User: A valine in a target loop stands out at this site, with the helices of a 65-residue minibinder gathered around it. The target is an acetyltransferase (GNAT) domain-containing protein.

Target sequence: MDQPNYRIEPQTPPLGDFLRLRKITGLTVYSEEAAQEGLKGTIAAATVYYGEQVVGIGRLVGDGGCVFVICDIAVDPVHQGNGLGKAIMASLMDYVQNNLKSKAYVMIIADLPANKLYEQFGFEATAPDSIGMAYRVP

Starting binder: SLSEIASKFTEEELLEMAEEAEESGDYRDYYFAAMLLRIKRGAGDDDDDPYLTAEQRALALAYLQ

Co-folded model of the target and the binder:
């Protein structure tokens, strides 16, 4: 975090800020009940503050041992362009590198063009050997 | 151009405009301010933040019509 106005904390985002940031960045908006339950499953998180306002988030979820997903990477549109996405990833990957067991599999579904950010941290497309697949419950 | 428009405002003015737009629910104006801010910050395609989605950019650019 190189910007003097931003502070990143390794903490789960507050529910209201989680929902707000997903809405304004164009991600699926979960019900309050689903989000409240989902946040309980957080293995690690990064929450970025601008003053008292939460302006960036990211989470690591998973089974605690073998399979993990980085999800909920969101930066408030009016604060984009300040390196916050990279700071969030650095915080999450610090946790990964210091806490996860050898061979742990960490996945991300990268909304283009965010793949360029994740590649900086060693993520690679799994093609051609495999592809990512997703299902959205109706 | 968006660069010419962005040059007419300070970053602080654009943040205030965005705050007012969000409070009033004017998300077209909110995303337009976000685009101008990104231009003033010199952010490129490979910068360290997720960009606005194509849908959000389209909404913001409709402001210019």
């Amino acid at each position: 975090m190189d910007q003097p106005n931003y502070r990143i904390e390794p903490q789960t985002p507050p529910l209201g800020d989680f929902l707000r940031l997903r809405k304004i960045t164009g991600l699926t908006v979960y019900s309050e009940e689903a989000a409240q339950e989902g946040l309980k499953g957080t293995i690690a998180a990064a929450t970025v503050y601008y003053g008292e306002q939460v302006v960036g988030i990211g989470r690591l979820v998973g089974d605690g041992g073998c399979v993990f997903v980085i999800c909920d990477i969101a930066v408030d549109p009016v604060h984009q362009g300040n390196g916050l996405g990279k700071a969030i990833m650095a915080s999450l990957m610090d946790y990964v590198q210091n806490n996860l067991k050898s061979k742990a599999y960490v996945m991300i579904i990268a909304d283009l063009p965010a793949n360029k950010l994740y590649e900086q941290f060693g993520f690679e497309a799994t093609a051609p050997d495999s592809i990512g697949m997703a299902y959205r419950v109706p | 151009s968006l660069s010419e428009i962005a040059s007419k405002f300070t970053e602080e003015e654009l943040l205030e405009m965005a705050e007012e737009a969000e409070e009033s629910g004017d998300y077209r104006d909110y995303y337009f301010a976000a685009m101008l801010l990104r231009i003033k910050r010199g952010a490129g395609d490979d910068d360290d933040d997720p960009y606005l989605t194509a849908e959000q950019r389209a909404l913001a650019l409709a402001y210019l019509q």

What surrounds that valine?

Reply: Target V78 meets binder L15 and A18 from helix 2, and Y30, A34, L37 and R41 from helix 3. A binder loop follows the neighbouring target residues. Every structure and binding effect here is predicted by computation, not measured.

User: What does P50F/Q56H do to the binder?

Reply: Loop residue P50 touches target V75 and Q80, and Q56 in helix 4 hydrogen-bonds to the backbone of target I24 and T25. The variant ranks better and becomes the current lead. F50 reaches I73 as well as V75, while H56 rests against T25. The ring may cover more hydrophobic surface, though either change could be responsible.

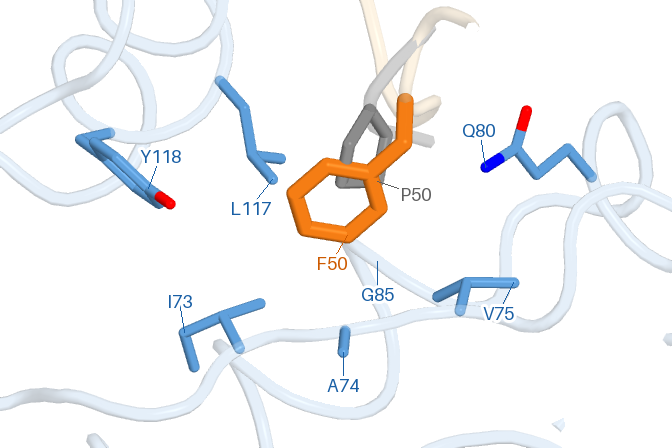
P50F near target I73, V75 and L117, with the old side chain gray, the new one orange and target residues blue. Dashes in these pictures mark polar contacts in a single prediction; only those that persist from model to model count as bonds in the text.

User: And E22Y/D48T?

Reply: E22 in helix 2 forms a salt bridge with target R20, and loop residue D48 grazes target G83 to K86 and L117. Computed binding goes down. Y22 lies against R20 without pairing charges, a plausible cost, and T48 makes no lasting contact.

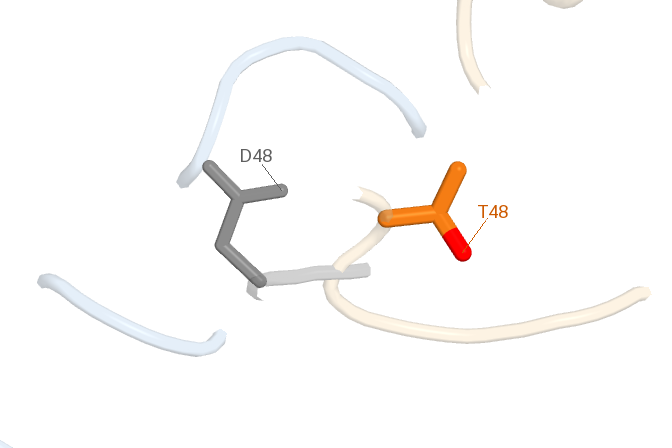
D48T, with the old binder overlaid on the new pose and no target residue close enough to draw.

User: What about Y30L/Y31F?

Reply: Both helix 3 tyrosines touch target P77. Y30 also contacts V78 and hydrogen-bonds to D76, while Y31 bonds to the I24 backbone. This ranks far worse, with no reliable placement on the target. Both hydroxyls disappear, so the lost hydrogen bonds may be to blame.

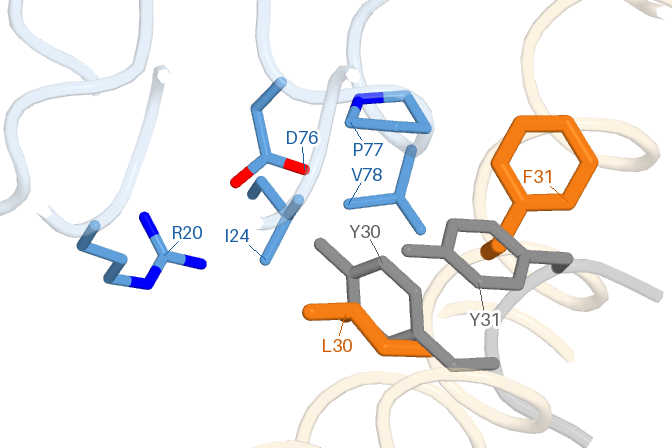
Y30L/Y31F overlaid on the earlier pose, near target I24, D76, P77 and V78.

User: How does R41S/F50D fare?

Reply: R41 hydrogen-bonds to the backbone of target V78 and Q80, and F50 lies on I73 and V75. Computed binding drops sharply, leaving the pose uncertain. Serine is probably too short for arginine's bonds, and aspartate brings charge to a hydrophobic patch.

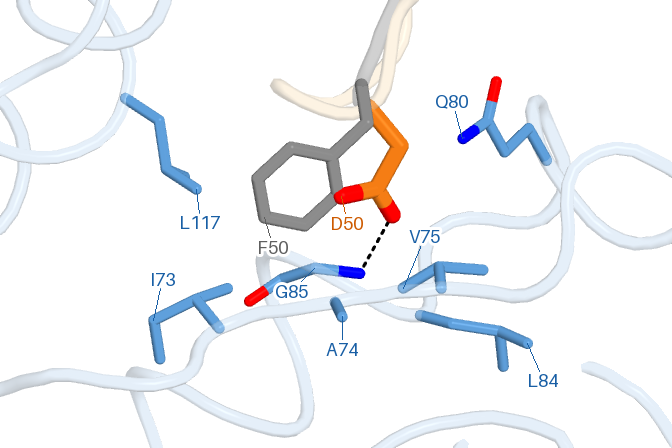
F50D near target I73, V75 and L117.

User: And E22P/R41L?

Reply: These replace the salt bridge partner of target R20 and the arginine lying along V78 to N82. The variant ranks much worse and has no dependable pose. Proline may disrupt helix 2, and leucine's side chain cannot hydrogen-bond.

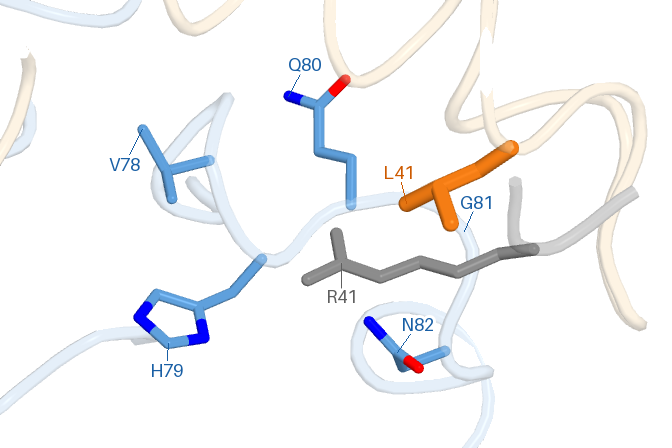
R41L beside target V78 to N82.

User: What does D48Q do?

Reply: D48 only brushes the target around K86. The ranking is about level, so the lead stays. Q48 hydrogen-bonds to target Q120 and binder R38 to Q80, but binder D46 leaves K116. Gains and losses may cancel.

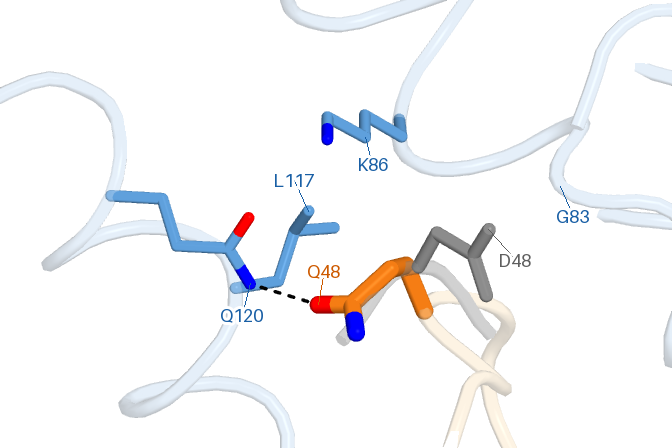
D48Q near target K86, L117 and Q120.

User: What about E22M/D49Q?

Reply: E22 pairs with target R20, while loop residue D49 touches Q80 and hydrogen-bonds to the G81 backbone. Computed binding falls. M22 merely skims I24, and Q49 shifts to A114 and L117. Nonpolar contact seems a poor trade for those polar links.

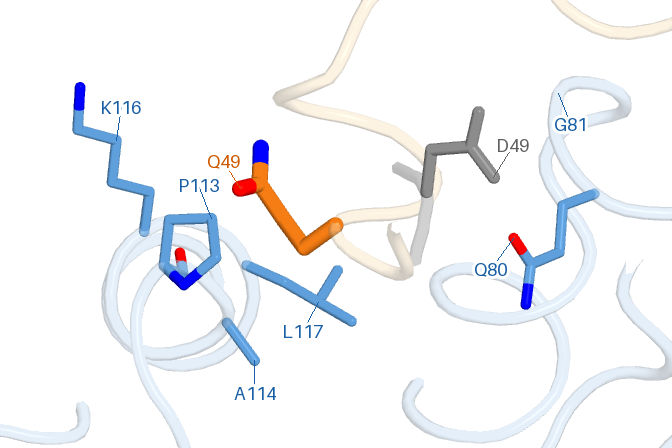
D49Q near target Q80, G81, A114 and L117.

User: And S7A/Y51G?

Reply: S7 in helix 1 has no regular target contact, and loop residue Y51 rests on target P113. The pair ranks better and is carried forward. A7 stays off the interface, while the G51 backbone and binder R38 hydrogen-bond to target Q80. Alanine may favor the helix, or glycine may let the loop adjust.

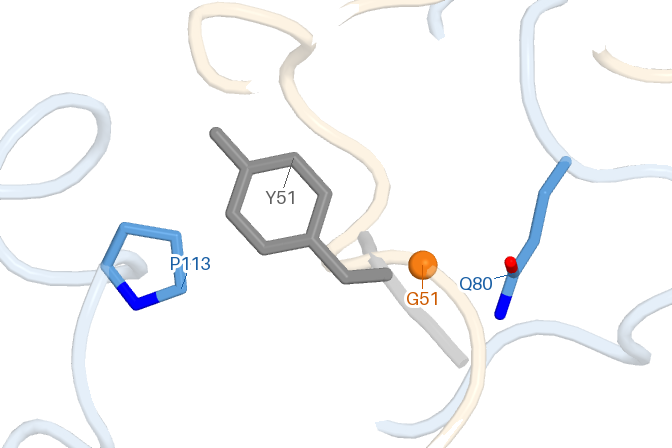
Y51G near target Q80 and P113.

User: What happens with F50P?

Reply: In the current lead, F50 nestles among target I73, A114, L117 and Y118. Restoring proline ranks worse. P50 only grazes Q80, and this single change suggests that filling the hydrophobic pocket matters.

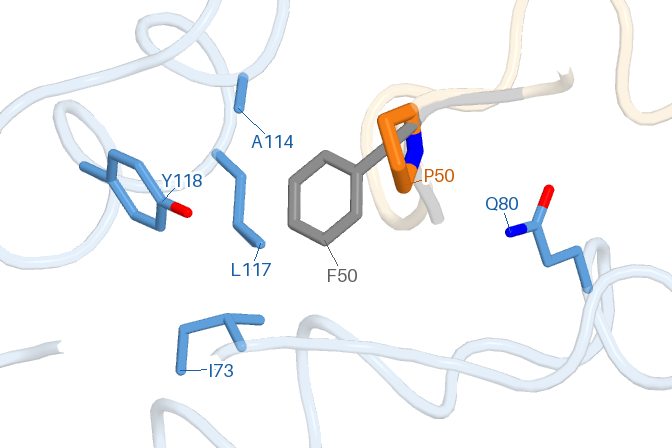
F50P near target I73, Q80, A114, L117 and Y118.

User: How about L15F/L52M?

Reply: L15 touches target Y50, V78 and H79, and loop residue L52 touches P77. Computed binding goes down steeply. F15 keeps V78 and H79 but loses target Y50, and M52 trades P77 for a backbone hydrogen bond to Q80. Binder R41 also leaves G81, so the new shapes may unsettle the fit around the target loop.

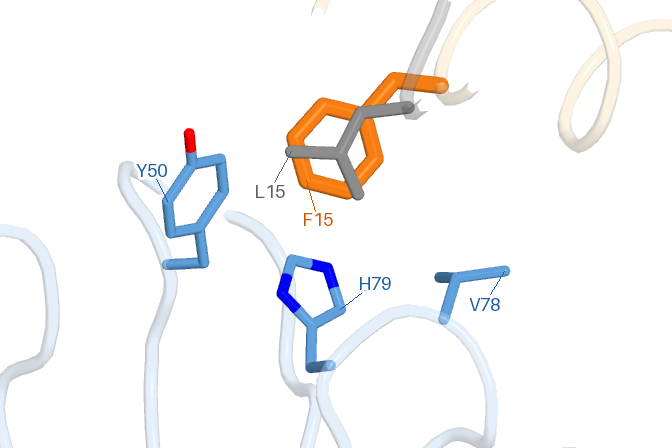
L15F near target Y50, V78 and H79.

User: And Y31Q/F50Y?

Reply: Y31 bonds to the target I24 backbone, and F50 occupies the pocket by I73. The result ranks far worse, without a trustworthy pose. Glutamine may miss the backbone that tyrosine reaches, or the added hydroxyl at 50 may suit the pocket poorly.

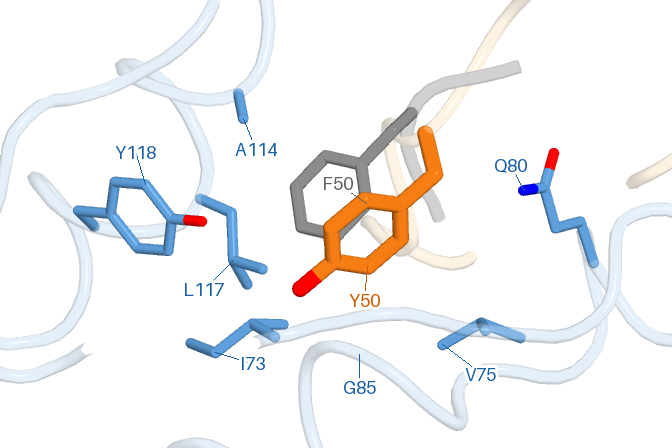
F50Y near target I73, V75, L117 and Y118.

User: What of L37P/F50I?

Reply: L37 leans on target V78, and F50 spans I73 to the helix bearing L117. Computed binding plunges, and no clear pose emerges. Proline could break helix 3, so isoleucine cannot be judged separately.

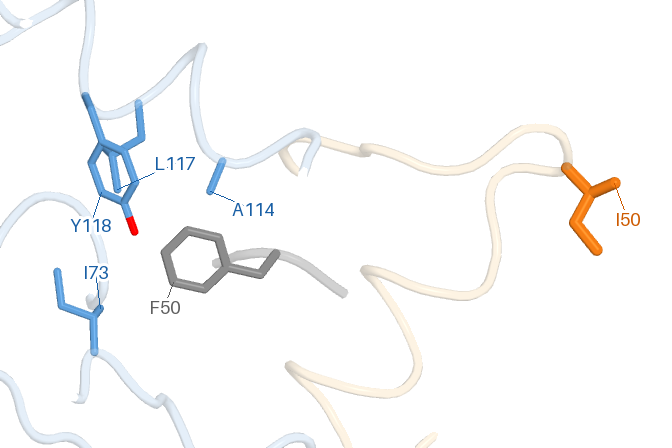
F50I overlaid on the earlier pose, near target I73, A114, L117 and Y118.

User: And A18F/L37M?

Reply: Both residues sit against target V78. This ranks much worse, with the binder's position unresolved. A ring probably crowds the space alanine fits, though methionine may contribute.

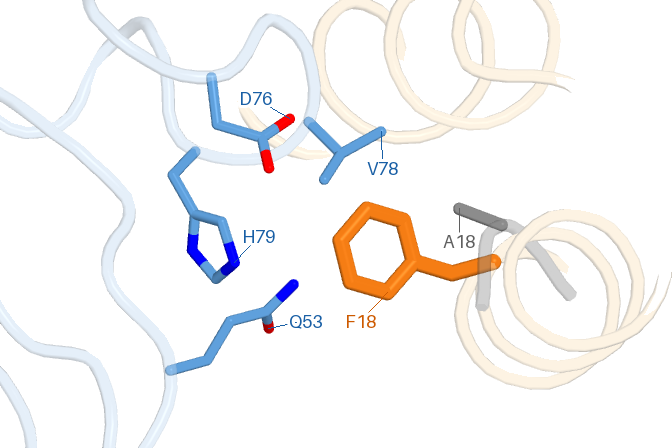
A18F overlaid on the earlier pose, near target D76, V78 and H79.

User: What does D29E/G44E do?

Reply: Neither D29 in helix 3 nor loop residue G44 consistently touches the target. Computed binding goes up, making this the current lead. Both glutamates stay off the interface, while F50 loses target L117 and G51 its bond to Q80. The contacts do not explain the gain.

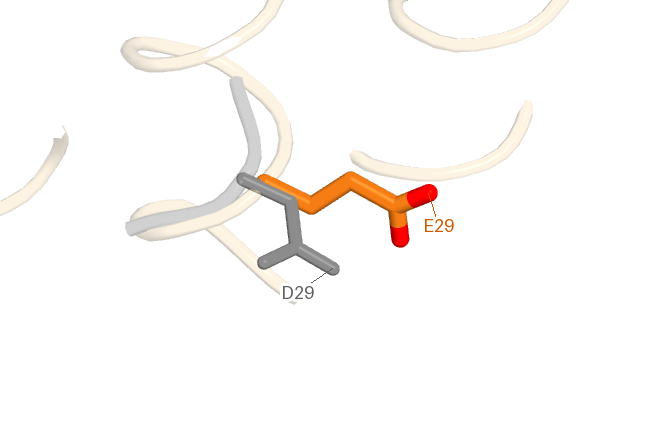
D29E, with no target residue close enough to draw.

User: How does E22V fare?

Reply: E22 lies against target R20 and forms their salt bridge. Valine ranks worse. It makes no stable contact, and binder L15 and R41 both lose target H79. The charge pair likely helps hold helix 2 in place.

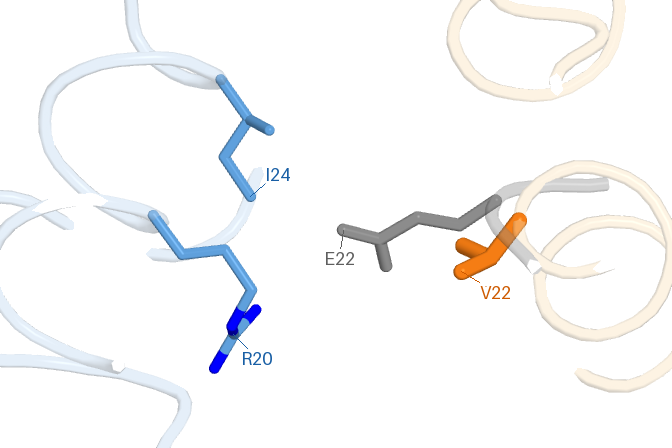
E22V near target R20 and I24.

User: And G51Y?

Reply: G51 makes only faint contact with target Q80. Computed binding rises, and the change is kept. Y51 returns to P113, while binder A43 gains G81 and D47 gains K116 and Q120. The ring may steady the loop, which makes it doubtful that removing it drove the earlier S7A/Y51G gain.

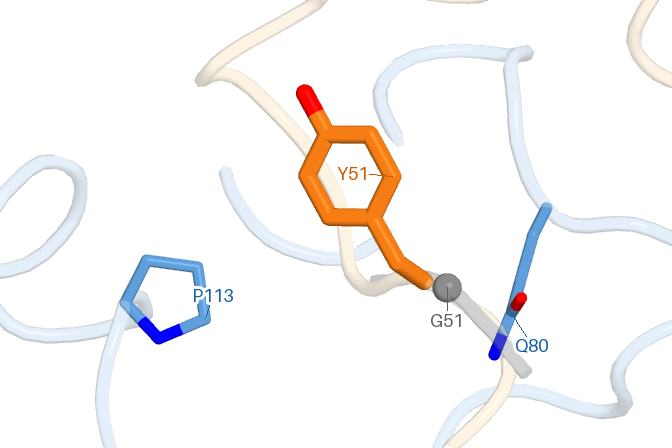
G51Y near target Q80 and P113.

User: What about E22D/F50R?

Reply: E22 pairs with target R20, and F50 contacts I73, V75, G85, A114 and L117. The variant ranks far worse. D22 scarcely reaches R20, and R50 turns toward T25 and L27, forming a salt bridge with target D111. That apparently cannot offset an emptied pocket and a shortened acid.

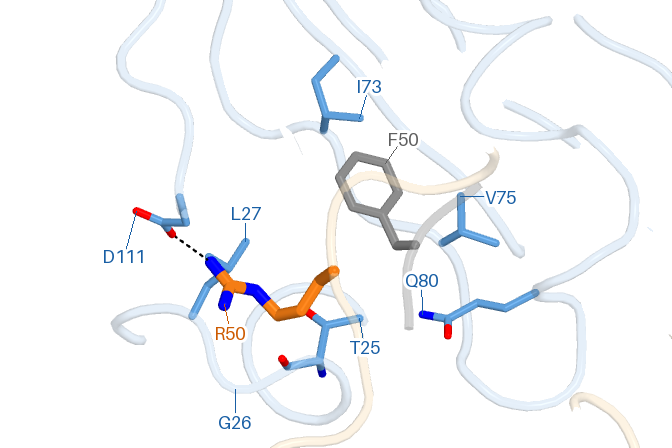
F50R near target T25, L27, I73 and D111.

User: Which design ranks highest overall?

Reply: The one carrying S7A/D29E/G44E/P50F/Q56H, which ranks far better than the start and has a confidently predicted interface.

Final binder: SLSEIAAKFTEEELLEMAEEAEESGDYREYYFAAMLLRIKRGAEDDDDDFYLTAEHRALALAYLQ

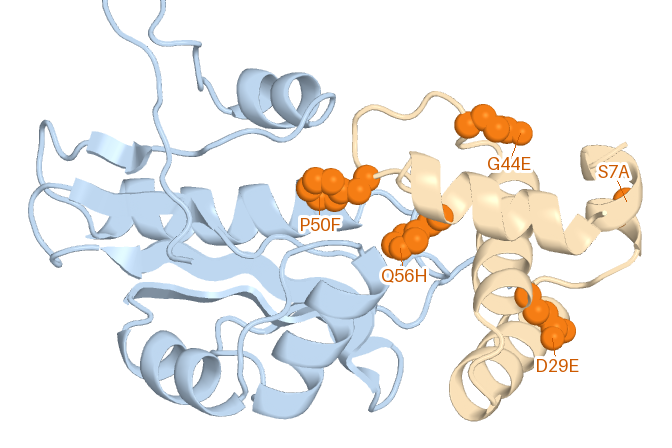
The final complex, with the target pale blue, the binder pale orange and side chains differing from the start as orange spheres.

User: So what does this target want?

Reply: The predictions favor a snug nonpolar surround for target P77 and V78: leucines at binder 15, 37 and 52, and alanines at 18 and 34. They favor polar anchors around it, with Y30 bonding to target D76, Y31 to the I24 backbone, and R41 and D49 to the backbone between V78 and G85. Evidence for these positions comes from contacts and paired changes.

Single changes support glutamate at 22 for target R20, phenylalanine at 50 for the I73 pocket, and tyrosine at 51 against P113. Position 48 tolerates glutamine. The predictions argue against extra bulk beside V78, prolines within helices, charge at 50, and removing the polar anchors.